# Designing a minibinder against very short patch repair endonuclease

A tryptophan, set in a helix beside two phenylalanines and a lysine, marks this site on very short patch repair endonuclease from Alphaproteobacteria. The binder is a three-helix protein of 73 residues. All structures and binding effects described here are computed, and none is measured.

Target sequence: MPSDSSTQPEPPVPAARSALMSRVRGANTKPELVVRRAVHALGYRFRLHRRDLPGSPDLVFPRLRLALFVHGCFWHRHQGCRRTTTPKTRVEFWANKFEANVRRDERVVAELQALGWRCETIWECETARPDELQPKLKRLLEAADRRPVS

Starting binder: NEEEEEALEELIQFFRMANGFLYNELQDGTLTEEDKEMYIEMYEEFRDDFRSLGDYENADQSQEIVELLRLLQ

Binder helix 1 runs past the target's F74, W75, W94 and F98. Helix 2 faces target R90 and F93, and helix 3 lies against target L20, R23 and V24. Every change is to the binder, and each variant is compared with the parent sequence, the best design up to that point.

## M42A

With M42A, predicted binding is improved. The helix 2 methionine touches target R90, F93 and W94, whereas alanine touches only W94. Elsewhere, binder Y39 reaches target W94, binder F14 reaches target T86, and binder E45 hydrogen-bonds to target T89. Removing bulk may let these neighbours settle closer. This variant becomes the parent sequence.

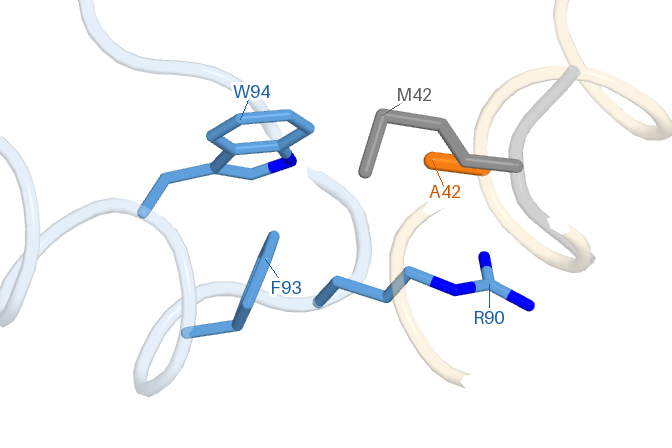
M42A beside target R90, F93 and W94, with the old side chain gray, the new one orange and target residues blue. Each close-up shows one of several predicted models, with close polar atoms joined by dashes; the text counts only contacts that most of the models share.

## F14H/E64A

F14H/E64A leaves predicted binding essentially unchanged. In helix 1, histidine keeps the phenylalanine's contacts with target F74, T86 and P87 and adds a hydrogen bond to T85. In helix 3, A64 gives up the salt bridge to target R23, which binder Q61 now hydrogen-bonds. Neither change is kept.

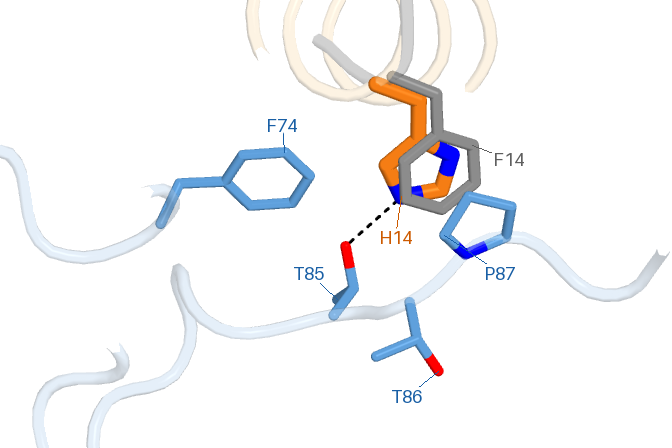
F14H with target F74, T85, T86 and P87.

## E45D/L68E

For E45D/L68E, predicted affinity is about the same. The shorter D45 keeps its salt bridge to target R90 but loses T89. E68 leaves target A19, stays against L20 and pairs with R23. Gains and losses may cancel, and the parent sequence stands.

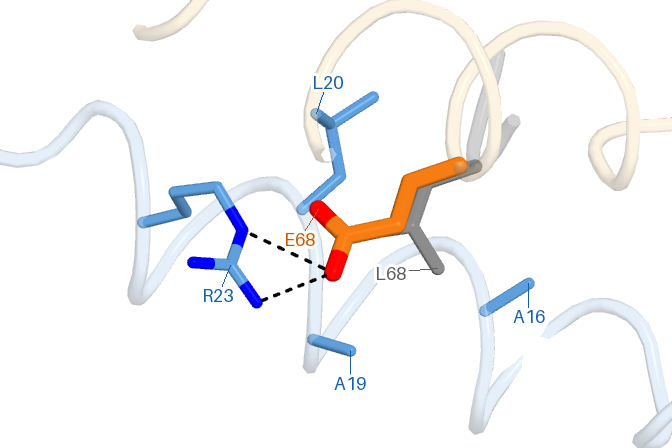
L68E near target A16, A19, L20 and R23.

## M17L/N24T

M17L/N24T comes out behind in the prediction and is dropped. Binder M17 lies among target F74, P87, W94 and F98; leucine gains W75 but loses P87 and W94. Position 24 only grazes the target with either side chain. The shorter, branched leucine may fit this aromatic cluster less well, though the changes are not tested separately.

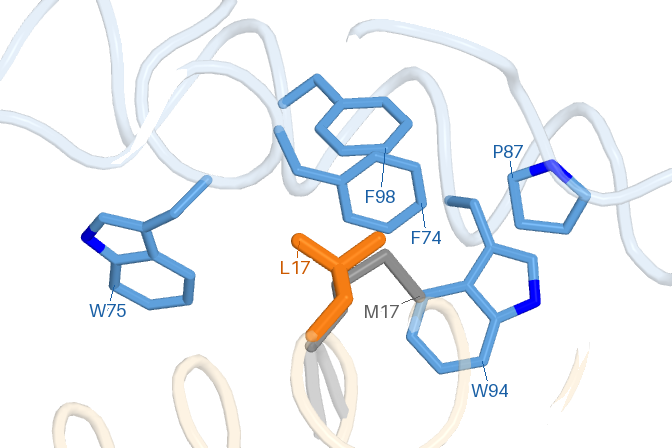
M17L among target F74, W75, P87, W94 and F98.

## E4K

E4K has no clear effect on predicted binding and is not retained. Neither side chain, near the start of helix 1, makes a lasting target contact, which probably explains why reversing the charge matters so little.

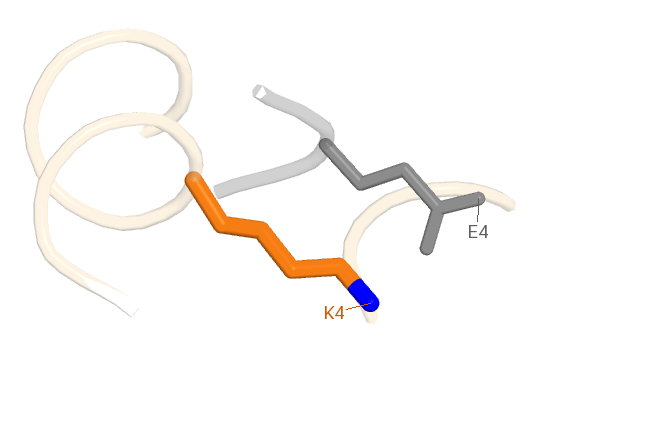
E4K, with no target residue close enough to be drawn.

## E64A

With E64A alone, predicted binding is unchanged. Alanine rests against target R23 in place of the salt bridge, and binder Q61 again supplies a hydrogen bond. The ion pair looks dispensable, perhaps because water competes for both charges. The parent sequence keeps E64.

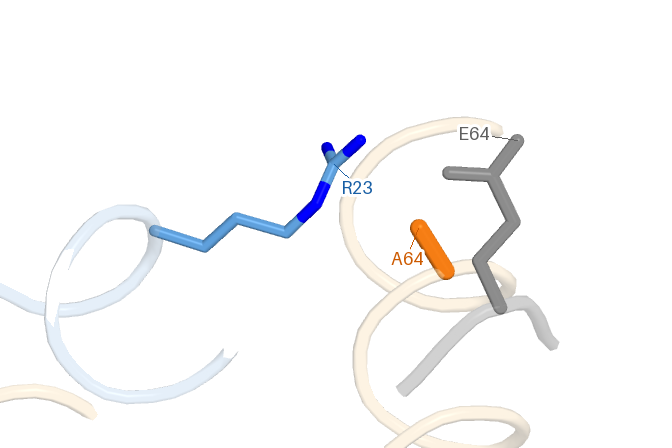
E64A next to target R23.

## A18D/E64T

Predicted affinity is much lower for A18D/E64T, which is discarded. The binder adopts a different pose: position 18 moves from target W94 to W75, and position 64 from target R23 to V24. Since position 64 tolerates alanine, the likelier cause is D18, whose charge would be costly to bury against a tryptophan.

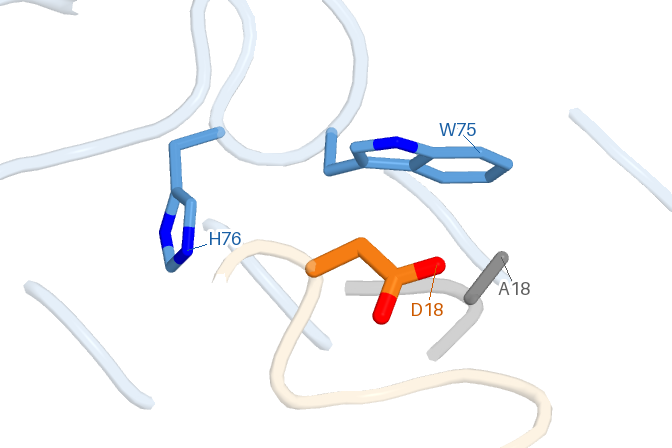
A18D near target W75 and H76, with the old binder laid onto the new pose.

## L26Q/M38I

L26Q/M38I comes out level in the prediction. Q26 still touches target L20 and M21 and keeps the backbone hydrogen bond to R17, a bond that needs no particular side chain. I38 holds target F93 but loses R90. Neither change is carried forward.

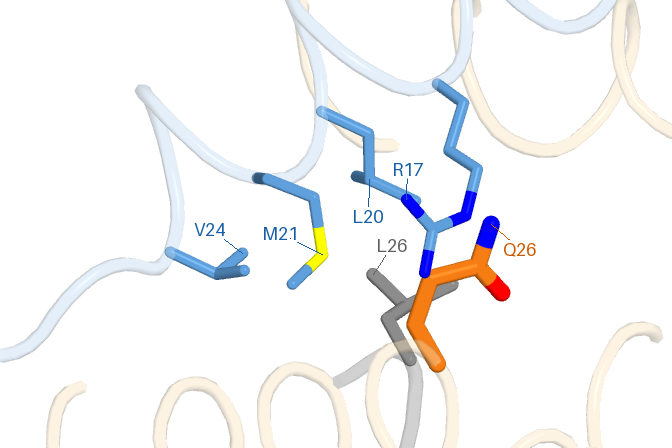
L26Q with target R17, L20, M21 and V24.

## F21K

With F21K, predicted binding is greatly reduced. The helix 1 phenylalanine sits among target W75, W94, K97, F98 and N101, while the lysine variant cannot be placed reliably on the target. Putting a positive charge into this largely nonpolar pocket, beside target K97, is probably the cause. F21 stays.

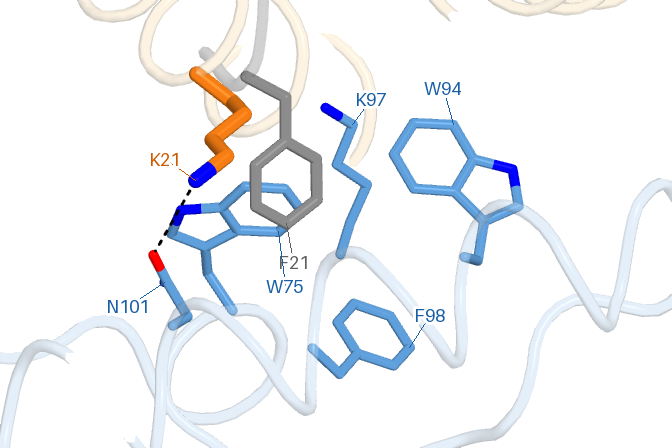
F21K among target W75, W94, K97, F98 and N101.

## L22W/E45D

L22W/E45D has lower predicted affinity and is set aside. Tryptophan trades the leucine's contact with target L20 for M21 and V24, and D45 again loses target T89. Binder Q13 also loses target F74, and binder M17 loses target P87. E45D is tolerated alongside L68E, so the bulky W22 may be displacing helix 1.

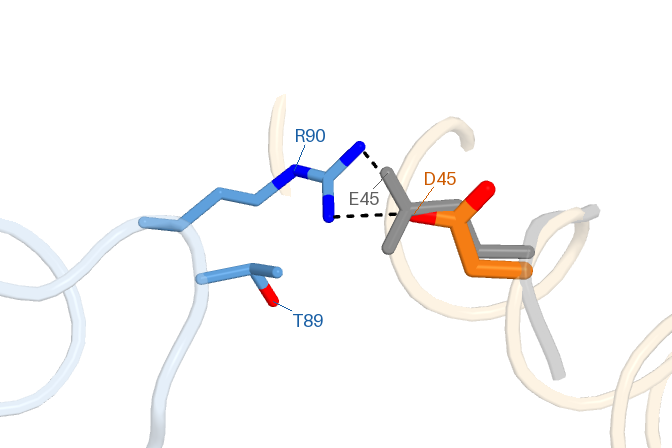
E45D beside target T89 and R90.

## Y39K/E41D

Y39K/E41D falls far behind in the prediction. In the parent sequence, which stands, Y39 lies against target F93 and W94, and E41 pairs with target R90. The variant has no dependable pose. Replacing an aromatic ring with a charge seems the harsher change, but the shortened acid may contribute.

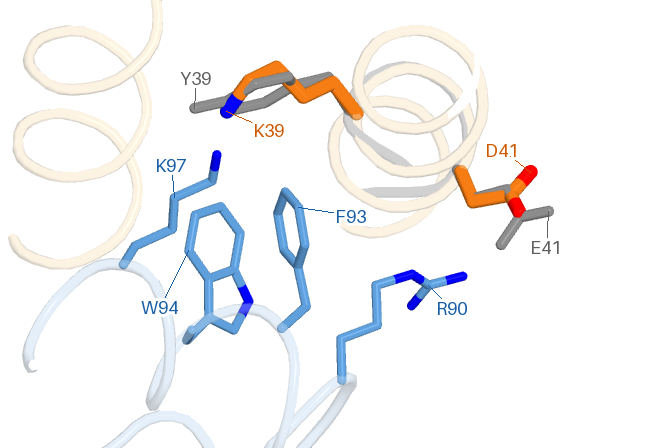
Y39K/E41D near target R90, F93, W94 and K97, with the variant laid onto the earlier design's pose.

## E64P

Predicted affinity is roughly unchanged by E64P, which is not adopted. Proline touches target R23 without a salt bridge, and binder I65 now touches it too. Proline usually strains a helix, and the contacts do not explain why it is tolerated here.

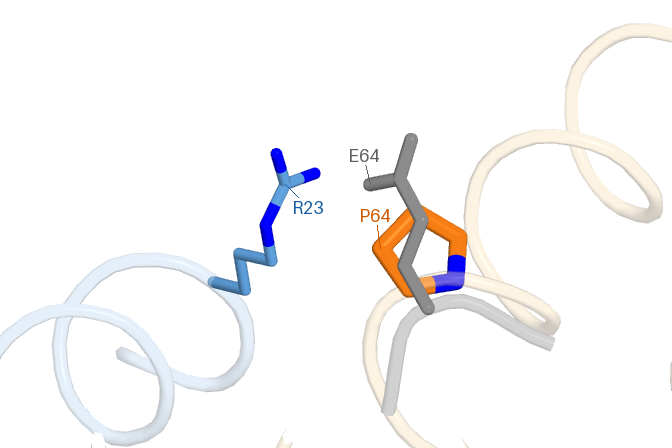
E64P next to target R23.

## F21W/L68I

For F21W/L68I, predicted binding is reduced. W21 keeps the phenylalanine's partners and hydrogen-bonds to target N101, while I68 adds target A16 and R23. However, binder F14 loses target F74 and T86, and binder M17 loses target P87. The larger ring may shift helix 1, although I68 cannot be excluded. Both changes are dropped.

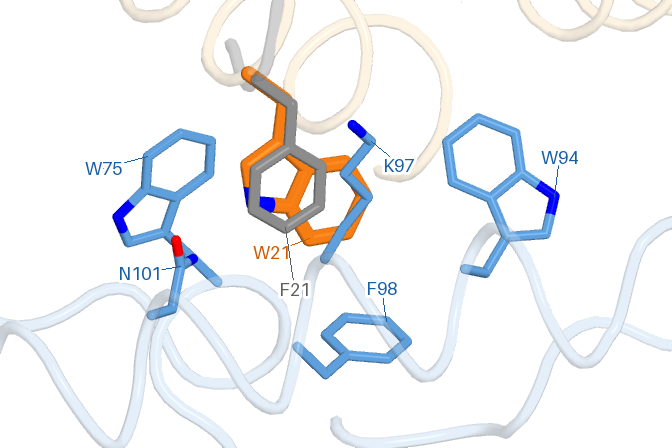
F21W among target W75, W94, K97, F98 and N101.

## F21L

F21L leaves predicted binding about where it was. Leucine misses target F98 but still meets W75, W94, K97 and N101, and binder N24 and Q27 reach target R104. The pocket seems to need a nonpolar occupant, though not necessarily an aromatic one. The parent sequence keeps F21.

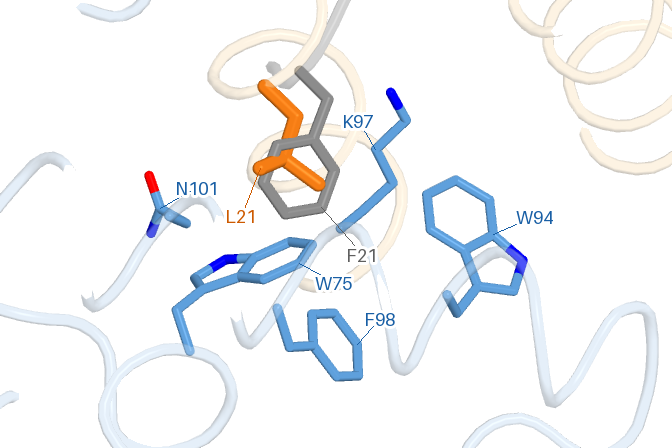
F21L among target W75, W94, K97, F98 and N101.

## R16E/F46Y/E64A

R16E/F46Y/E64A comes out ahead in the prediction and becomes the parent sequence. Position 16 has no stable target contact before or after, Y46 just brushes target W94, and A64 again loses the salt bridge to target R23. Binder E10 now pairs with target K88, Y39 reaches target K97, and A42 reaches target R90. E64A alone is neutral, which points toward the other changes without separating them. A more negative binder may suit this arginine- and lysine-rich surface.

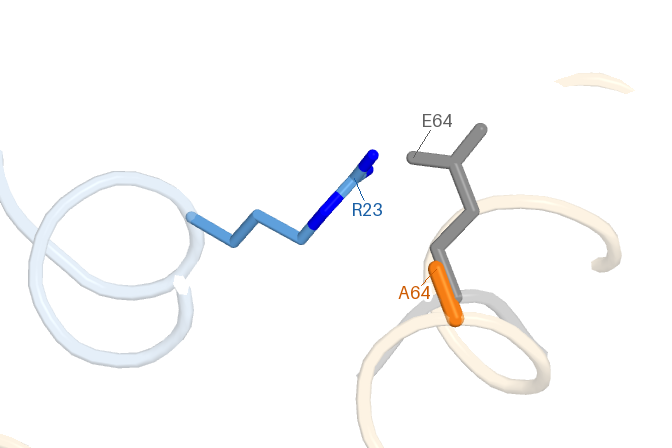
E64A next to target R23.

## L68A

With L68A, predicted affinity is much the same. Alanine loses target A19 but still touches L20, suggesting that this part of helix 3 needs little bulk. The change is not kept.

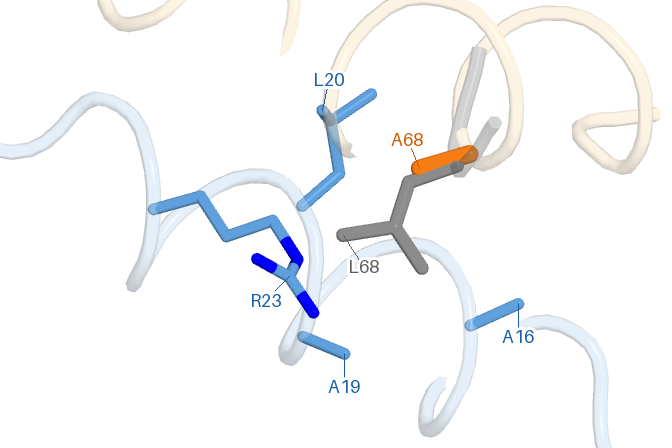
L68A near target A16, A19, L20 and R23.

## F21Y/L22K/L71M

Predicted binding is sharply reduced by F21Y/L22K/L71M, and the variant is discarded. Beforehand, F21 fills the aromatic pocket, L22 touches target L20, and L71 touches target E10. Afterwards, the pose is too uncertain to interpret. A buried hydroxyl at 21 or a charge against target L20 could each be costly, but neither is isolated.

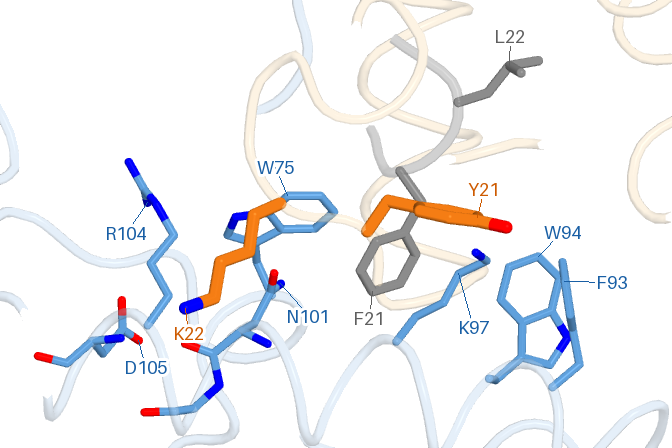
F21Y and L22K near target W75, F93, W94, K97 and N101, with the variant laid onto the earlier design's pose.

## A18V/G20Y

A18V/G20Y has higher predicted affinity. Valine keeps the alanine's contact with target W94. Where glycine hardly reaches target W75, tyrosine lies against W75 and N101 and hydrogen-bonds to N101. Binder E16 and M17 also meet W75, although E16 approaches the like-charged target E124 and the salt bridge to target K88 is lost. Covering W75 plausibly outweighs these costs. Both changes enter the parent sequence.

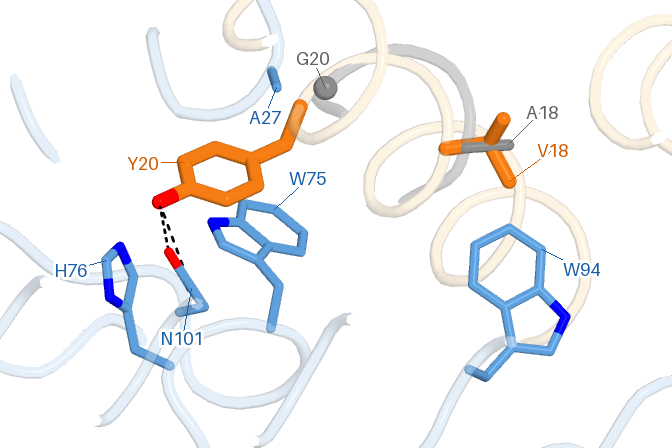
G20Y and A18V with target A27, W75, H76, W94 and N101.

## Y20G

With Y20G, predicted affinity is far lower. Glycine loses target N101 and only skims W75, and binder E16 loses W75 as well. Because V18 remains, this variant isolates the tyrosine as important and gives no sign that valine helps alone. Glycine may also weaken helix 1. Y20 stays.

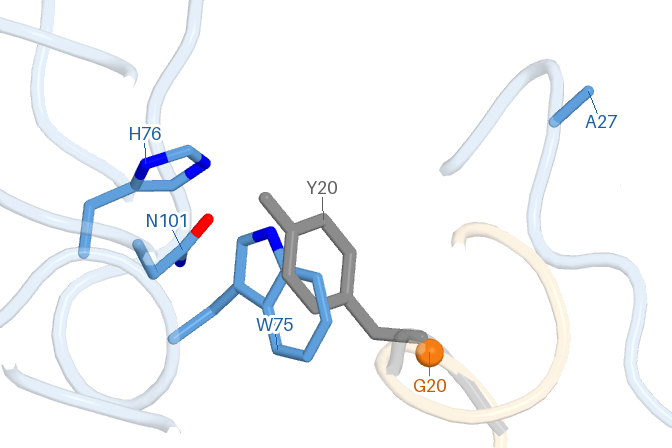
Y20G near target A27, W75, H76 and N101.

## The best design

The best design carries R16E/A18V/G20Y/M42A/F46Y/E64A. It comes out far ahead of the starting binder in the prediction, with a confidently modelled interface.

Final binder: NEEEEEALEELIQFFEMVNYFLYNELQDGTLTEEDKEMYIEAYEEYRDDFRSLGDYENADQSQAIVELLRLLQ

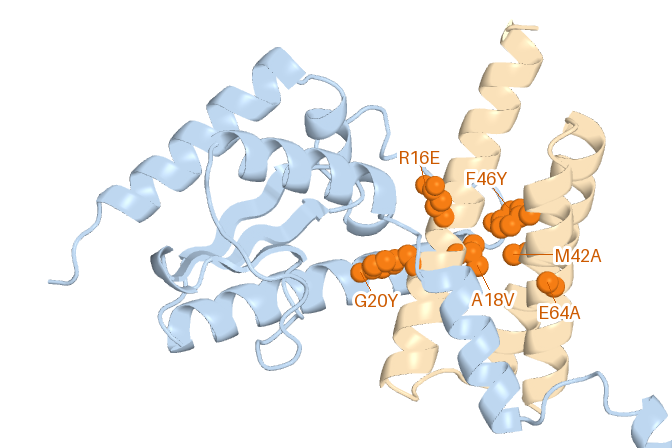
The whole final complex, with the target pale blue, the binder pale orange and side chains that differ from the start as orange spheres.

## What this target wants

The predictions favor a binder that covers the target's aromatic cluster of F74, W75, F93, W94 and F98. Binder helix 1 carries most of this, with tyrosine at 20 against target W75 and N101, and phenylalanine or leucine at 21. Less directly, the results support a flexible methionine at 17, a small nonpolar residue at 18 and leucine at 22. In helix 2, they favor alanine over methionine at 42 and suggest keeping Y39 against target F93 and W94.

Binder positions 4, 64 and 68 are permissive, and the salt bridge to target R23 is optional. The clearest thing to avoid is lysine at 21. Charges at 18, 22 and 39, and larger rings at 21 or 22, also accompany reduced predicted binding, though only in variants with several changes.